Designing a minibinder against Sulfobacillus DsrE

How does a small protein grip a surface that is largely polar? This site on the sulfur reduction protein DsrE from Sulfobacillus mixes charged side chains, amides and exposed backbone with scattered nonpolar patches. A binder must displace water from these groups and offer them something in return.

Target sequence: MAKLLVLIVSGPNDPAKVKAGLGFSIVSQQSEQVDDVKICFFADGVEVLAPGAIQPFESLIHKVQELGIFTMACQLHAEQKHLDDVIRKEQPTIDLHYVGEDLVKALTEGYQFVSF

Starting binder, 65 residues: SKSFFKSELEREKFRRQLNEMNHLQMKVFLSLQKVSPEIRKRLEEILETEKDKAKIIESVLKELS

Structure prediction before any mutation:
């Protein structure tokens, strides 16, 4: 059975790619051929989670939460963009941490990576 | 429908998802599930009264079975 790690690397200035990544995660999580889906907001993708940027994606993020898709965001990139405090405050269900080891672990556990 | 889970595979997938969540994540996730008001009340009670994650998960799976 497939295991997916969906990297959202596009920021809010490319909403089609962000929505495609979230939508694919939703479709994949609902497939019986997929054991697990994880989402990682990475690079410019962390900007999606900021107040003022998140609104176009809120219905998709709500569905992601409803389906229990594990969702993390890169603390390093959020810090570099000065967004770490506000994301931690406003999105407490998204796991904000230094994701490098988690991504390597997911790779060794057989997760297939797809980026948007 | 009689059953929240359509298969043992779906039930086991749900268990694995819960195992990866912290308490807040579980609370939000479970609040979004479409269940009867009676089941919702019991799920909320489990999350309020039980501290052991393994016991929480097993009690939740029992209520949804």
């Amino acid at each position: 059975m497939a295991k997916l790690l969906v990297l959202i690397v596009s920021g809010p200035n490319d909403p089609a790619k962000v929505k495609a990544g979230l939508g694919f995660s939703i479709v994949s999580q609902q497939s019986e051929q997929v054991d697990d889906v994880k989402i990682c907001f990475f690079a410019d993708g962390v900007e999606v989670l900021a107040p003022g940027a998140i609104q176009p994606f809120e219905s998709l993020i709500h569905k992601v939460q409803e389906l229990g898709i594990f969702t993390m965001a890169c603390q390093l990139h959020a810090e570099q963009k000065h967004l770490d405090d506000v994301i931690r405050k406003e999105q407490p269900t998204i796991d904000l941490h230094y994701v490098g080891e988690d991504l390597v672990k997911a790779l060794t556990e057989g997760y297939q990576f797809v980026s948007f | 429908s009689k059953s929240f889970f359509k298969s043992e595979l779906e039930r086991e997938k749900f268990r694995r998802q819960l195992n990866e969540m912290n308490h807040l994540q579980m609370k939000v996730f479970l609040s979004l599930q479409k269940v009867s008001p009676e089941i919702r009340k019991r799920l909320e009670e489990i999350l309020e009264t039980e501290k052991d994650k393994a016991k929480i998960i097993e009690s939740v799976l029992k209520e949804l079975s």

All structures and outcomes here are computed, with nothing measured in the lab. The binder meets the target with its first two helices and adjoining loops. Each mutant is compared with the parent sequence, meaning the best design so far.

Does F29I undermine what the parent sequence does well against the target? Prediction: yes, badly. Phe29, in the binder's second helix, rests against target Glu66 and Gly68, whereas the Ile mutant has no reliable docking position. Glycine leaves its backbone uncovered, and a flat ring probably fits there better than a branched chain.

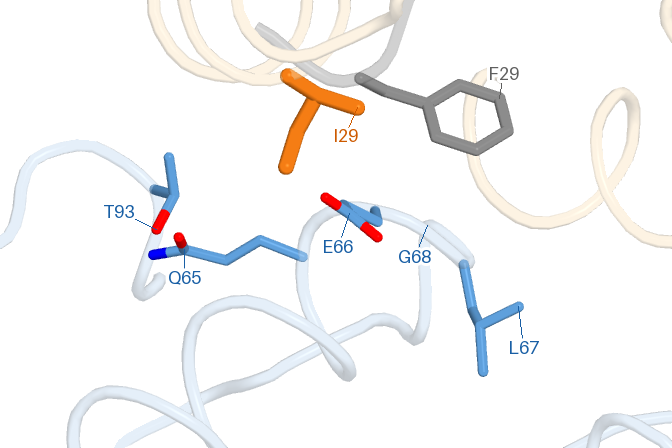
F29I near target Glu66 and Gly68; in close-ups the old side chain is gray, the new one orange and the target's residues blue. Only one of the repeated predictions is pictured each time, with dashes for its possible hydrogen bonds; only those that persist from model to model count as bonds in the text.

Does K13L reduce binding to the target? Prediction: yes, sharply. From the binder's first helix, Lys13 hydrogen bonds to the backbone of target Gln29 and Val34. Leucine's side chain cannot donate hydrogen bonds, which may explain why the mutant cannot be placed with confidence.

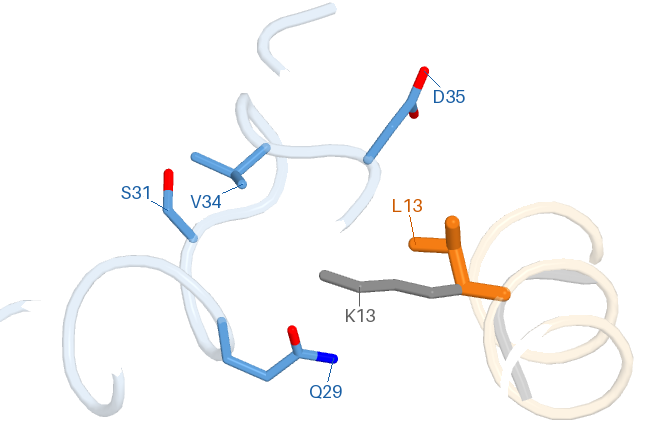
K13L, overlaid on the parent pose, near target Gln29 and Val34.

Does M21S hurt or help binding? Prediction: it hurts a great deal. Met21, in the loop between the binder's helices, lies against target Gly68. Serine is short and polar, so it plausibly leaves that spot uncovered, and the docking becomes uncertain.

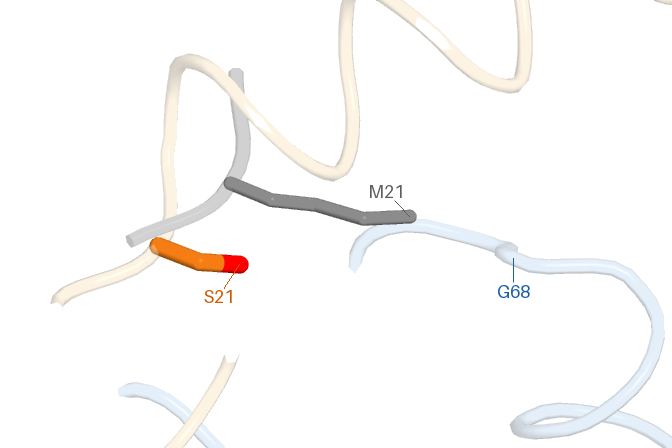
M21S beside target Gly68.

Is it true that V28S/F29E would impair recognition of the target? Prediction: true, and severely. In the parent, binder Val28 touches target Thr93 next to the Phe29 contact. The swaps make this nonpolar patch polar and could bring an acid close to target Glu66. No dependable complex emerges, and the two effects cannot be separated.

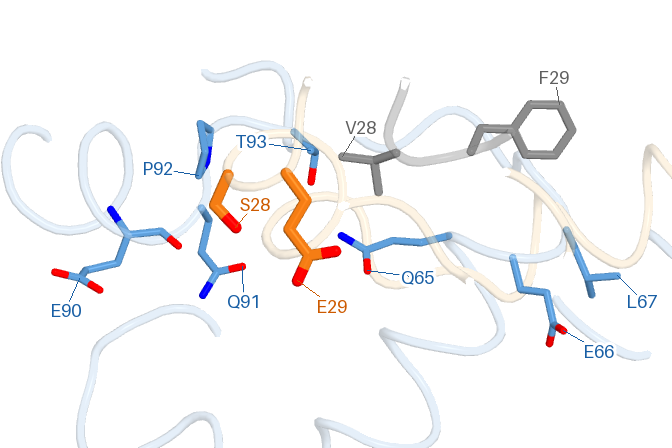
V28S/F29E, overlaid on the parent pose, near target Glu66 and Thr93.

With L9H/Q33E in the binder, would the complex be more or less stable? Prediction: much less stable, with no clear binding arrangement. Leu9, in the binder's first helix, only grazes target Met1, while binder loop residue Gln33 hydrogen bonds to the backbone of target Glu66. Glutamate lacks the amide donor and may repel Glu66, though the histidine could also contribute.

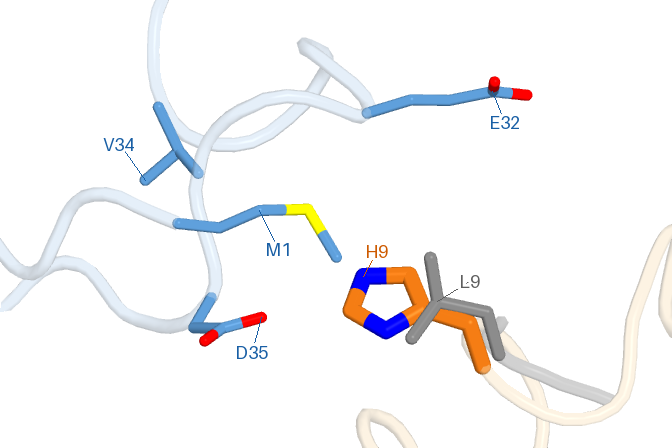
The L9H swap near target Met1 and Glu32.

Does Q17D undermine the parent's hold on the target? Prediction: yes, heavily. Gln17, in the binder's first helix, hydrogen bonds to the backbone of target Leu67 and Gly68. Aspartate cannot donate to backbone carbonyls and adds negative charge to an acid-rich site, either of which might explain the loss of a well-defined complex.

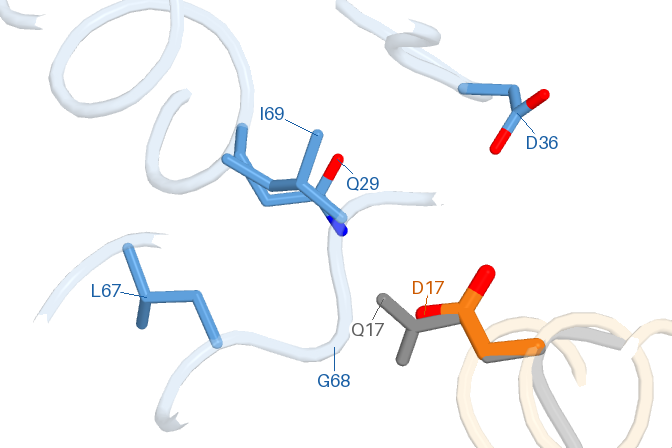
Q17D, overlaid on the parent pose, near target Leu67 and Gly68.

Does L9F/Q33Y reduce binding? Prediction: yes, greatly. Bulky rings replace both the binder's light touch on target Met1 and its amide bonded to target Glu66. The mutant finds no convincing placement. Crowding or a lost hydrogen bond could be responsible, but neither swap is tested alone.

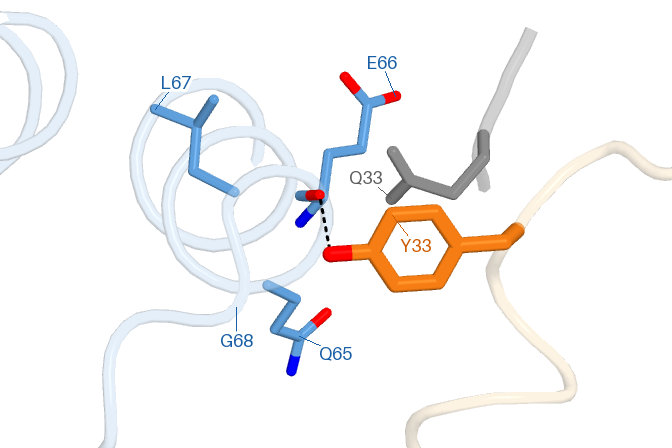
The Q33Y swap near target Gln65 and Glu66.

Does K13R/F29A hurt or help? Prediction: it hurts binding badly, leaving the docking unresolved. At binder position 13, arginine keeps the positive charge but reshapes the group that meets target Gln29 and Val34. Alanine removes the ring over target Glu66 and Gly68. That loss might suffice, so this mutant says little about arginine.

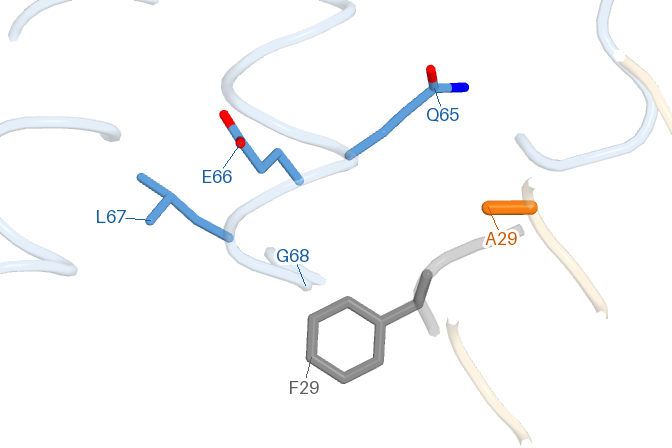
The F29A swap, overlaid on the parent pose, near target Glu66 and Gly68.

Is it true that M21A/F29L would impair recognition? Prediction: true, by a wide margin. Binder Met21 and Phe29 both touch target Gly68, and both replacements are smaller. Although they are still nonpolar, no trustworthy pose remains, suggesting that this patch needs coverage as well as greasiness.

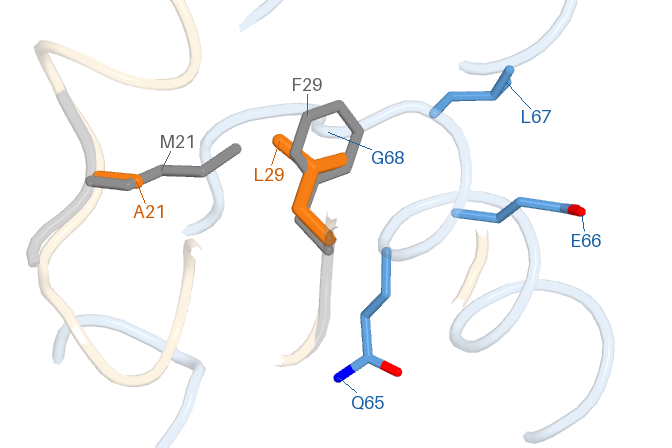
M21A/F29L, overlaid on the parent pose, near target Glu66 and Gly68.

Would L9I/Q17F make the complex more or less stable? Prediction: far less stable, and its geometry is uncertain. Isoleucine is a modest change where the binder skims target Met1. Phenylalanine removes the amide that bonds to target Leu67 and Gly68, making it the likelier, though unproven, cause.

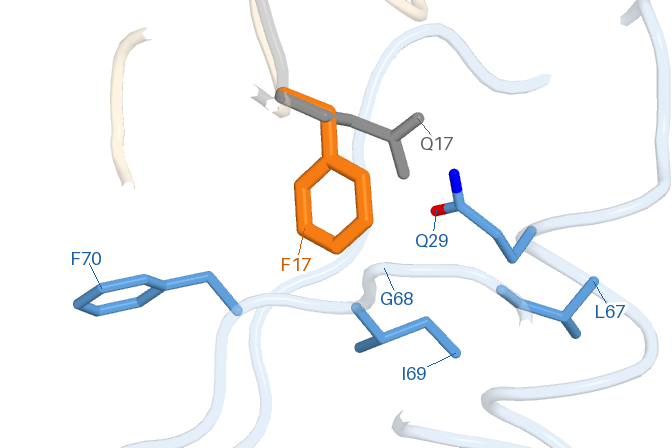
The Q17F swap, overlaid on the parent pose, near target Leu67 and Gly68.

Does E12K/E20R undermine what the parent sequence does well? Prediction: no, it builds on it greatly. Both swaps lie in the binder's first helix. Glu12 has no steady partner, but Lys12 forms a salt bridge with target Asp35. Glu20 pairs with target Lys38 while sitting close to the like charge of Asp36. Arg20 reverses this, pairing with Asp36 and accepting Lys38 nearby, and it also leans on target Phe70.

Elsewhere, binder Leu9 settles against target Met1 and Glu32, and binder Lys13 adds a hydrogen bond to the backbone of target Ser31. Binder Gln17 loses its bond to target Leu67, and binder Met21 eases away from target Gly68. Matching the target's neighboring aspartates probably outweighs these losses, although neither swap can claim the credit alone. This mutant becomes the parent sequence.

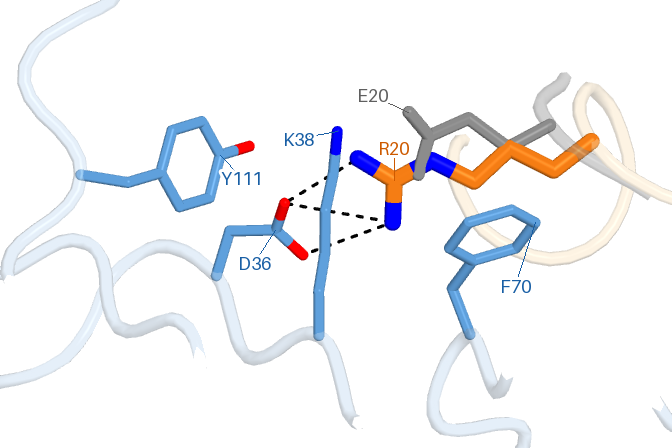
The E20R swap among target Asp36, Lys38 and Phe70.

Does K13E/L32V reduce binding? Prediction: yes, steeply, and the pose is no longer reliable. Binder Lys13 now bonds to the backbone of target Gln29, Ser31 and Val34 and lies against Asp35, so glutamate would put an acid among electron-rich oxygens. Valine also shortens Leu32, which reaches from the binder's second helix to target His62, Gln65 and Glu66. Either change could matter.

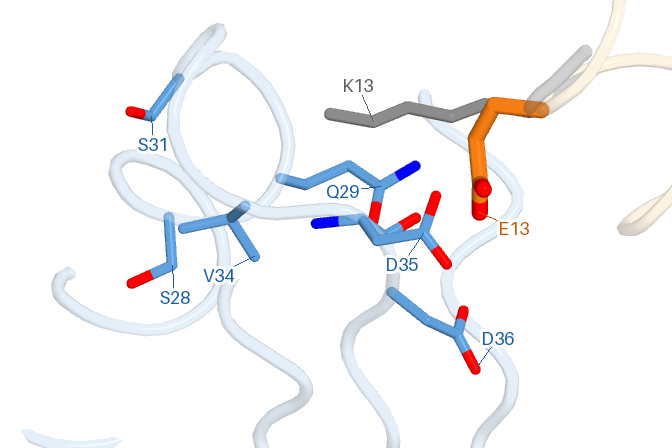
The K13E swap, overlaid on the parent pose, near target Gln29, Ser31, Val34 and Asp35.

Does K12R/F29I hurt or help? Prediction: it hurts binding greatly. Binder Arg12 only brushes target Asp35, losing the salt bridge, while binder Ile29 contacts target Gln65 and Thr93 instead of Glu66 and Gly68. Binder Arg16 loses a salt bridge to target Asp36, and binder Leu32 leaves Glu66. New contacts from binder Gln17 to target Ile69 and Phe70, and from binder Met21 to Gly68, apparently fail to compensate. Since F29I also fares poorly alone, arginine's share is unclear.

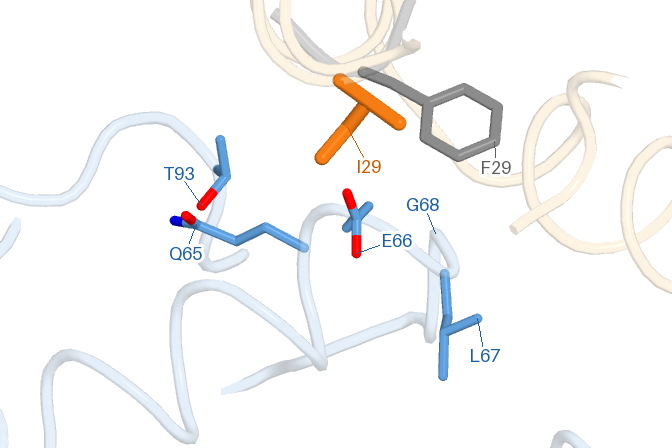
The F29I swap among target Gln65, Glu66, Gly68 and Thr93.

Is it true that L32K/Q33N would impair recognition? Prediction: true, and strongly, with no credible docking. Lysine puts a charge where binder Leu32 covers target His62, Gln65 and Glu66, and asparagine shortens the binder's reach to the Glu66 backbone. A positive charge near a target acid evidently offers no guarantee, at least in this pairing.

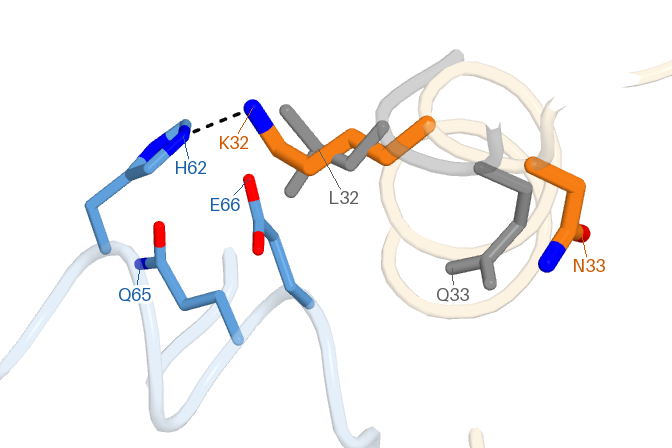
L32K/Q33N near target His62, Gln65 and Glu66.

Would R20Y/M21V make the complex more or less stable? Prediction: much less stable, with no settled placement. Tyrosine cannot keep binder Arg20's salt bridge to target Asp36. Binder Met21 makes only slight contact with target Gly68 in this parent, so the lost charge seems the stronger explanation, though valine could also disturb the loop.

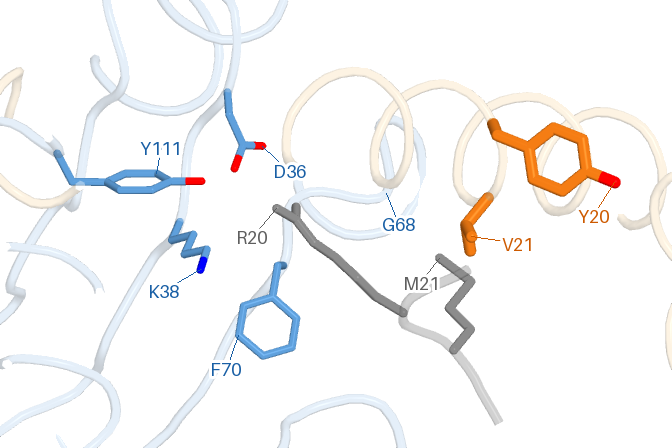
R20Y/M21V, overlaid on the parent pose, near target Asp36, Gly68 and Phe70.

Does Q17N undermine the parent's hold on the target? Prediction: no, it builds on it clearly. Like glutamine, binder Asn17 touches target Gly68 and hydrogen bonds to its backbone, and binder Met21 now returns to Gly68. The shorter side chain may allow a closer fit while retaining the amide that aspartate and phenylalanine lack. This mutant becomes the parent sequence.

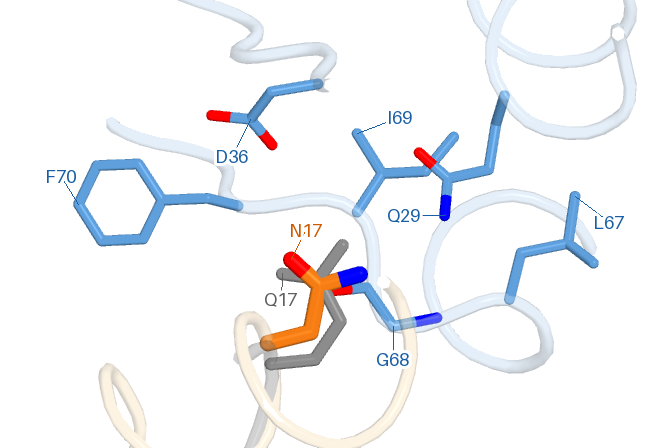
Q17N beside target Leu67, Gly68 and Ile69.

Does F29L reduce binding? Prediction: yes, by a large amount. Where binder Phe29 lies against target Glu66 and Gly68, leucine only skims the stretch from Gln65 to Gly68. With the swap isolated, the likely lesson is that an aliphatic side chain cannot match the ring's broad face. The parent sequence stays.

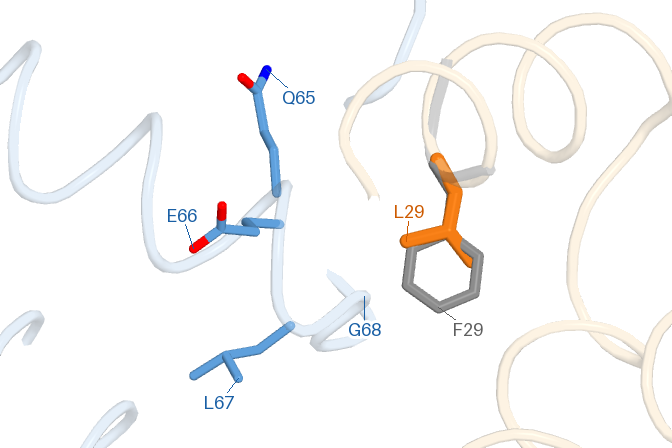
F29L beside target Gln65, Glu66, Leu67 and Gly68.

The best design overall carries E12K/Q17N/E20R. It is predicted to bind far better than the start, with a confidently modelled interface.

Final binder: SKSFFKSELERKKFRRNLNRMNHLQMKVFLSLQKVSPEIRKRLEEILETEKDKAKIIESVLKELS

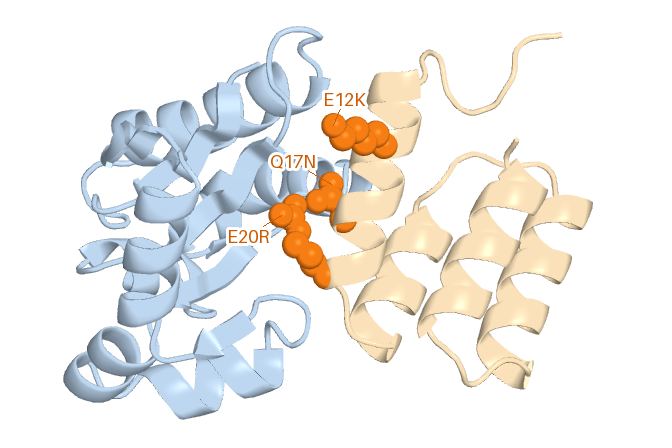
The final complex, with the target pale blue, the binder pale orange and the side chains that differ from the start as orange spheres.

What does this target want? The predictions favor positive charge on the binder's first helix, with Lys12 and Arg16 meeting target Asp35 and Arg20 meeting target Asp36. They also favor hydrogen bonds to exposed target backbone: binder Lys13 to Gln29, Ser31 and Val34, a short amide at binder position 17 to Gly68, and binder Gln33 to Glu66.

For packing, they favor the binder's Phe29 ring over target Glu66 and Gly68, with the long binder Met21 nearby. In the final model, binder Leu9 covers target Met1 and Glu32, binder Leu24, Gln25 and Val28 cover target Pro92 and Thr93, and binder Leu32 covers target Gln65 and Glu66. Support for these is thinner, since none is changed alone.

The predictions argue against acids facing the target's acids or backbone carbonyls, against removing hydrogen-bond donors at binder positions 13 and 17, and against shrinking Met21 or trading Phe29 for an aliphatic side chain, however conservative the swap looks.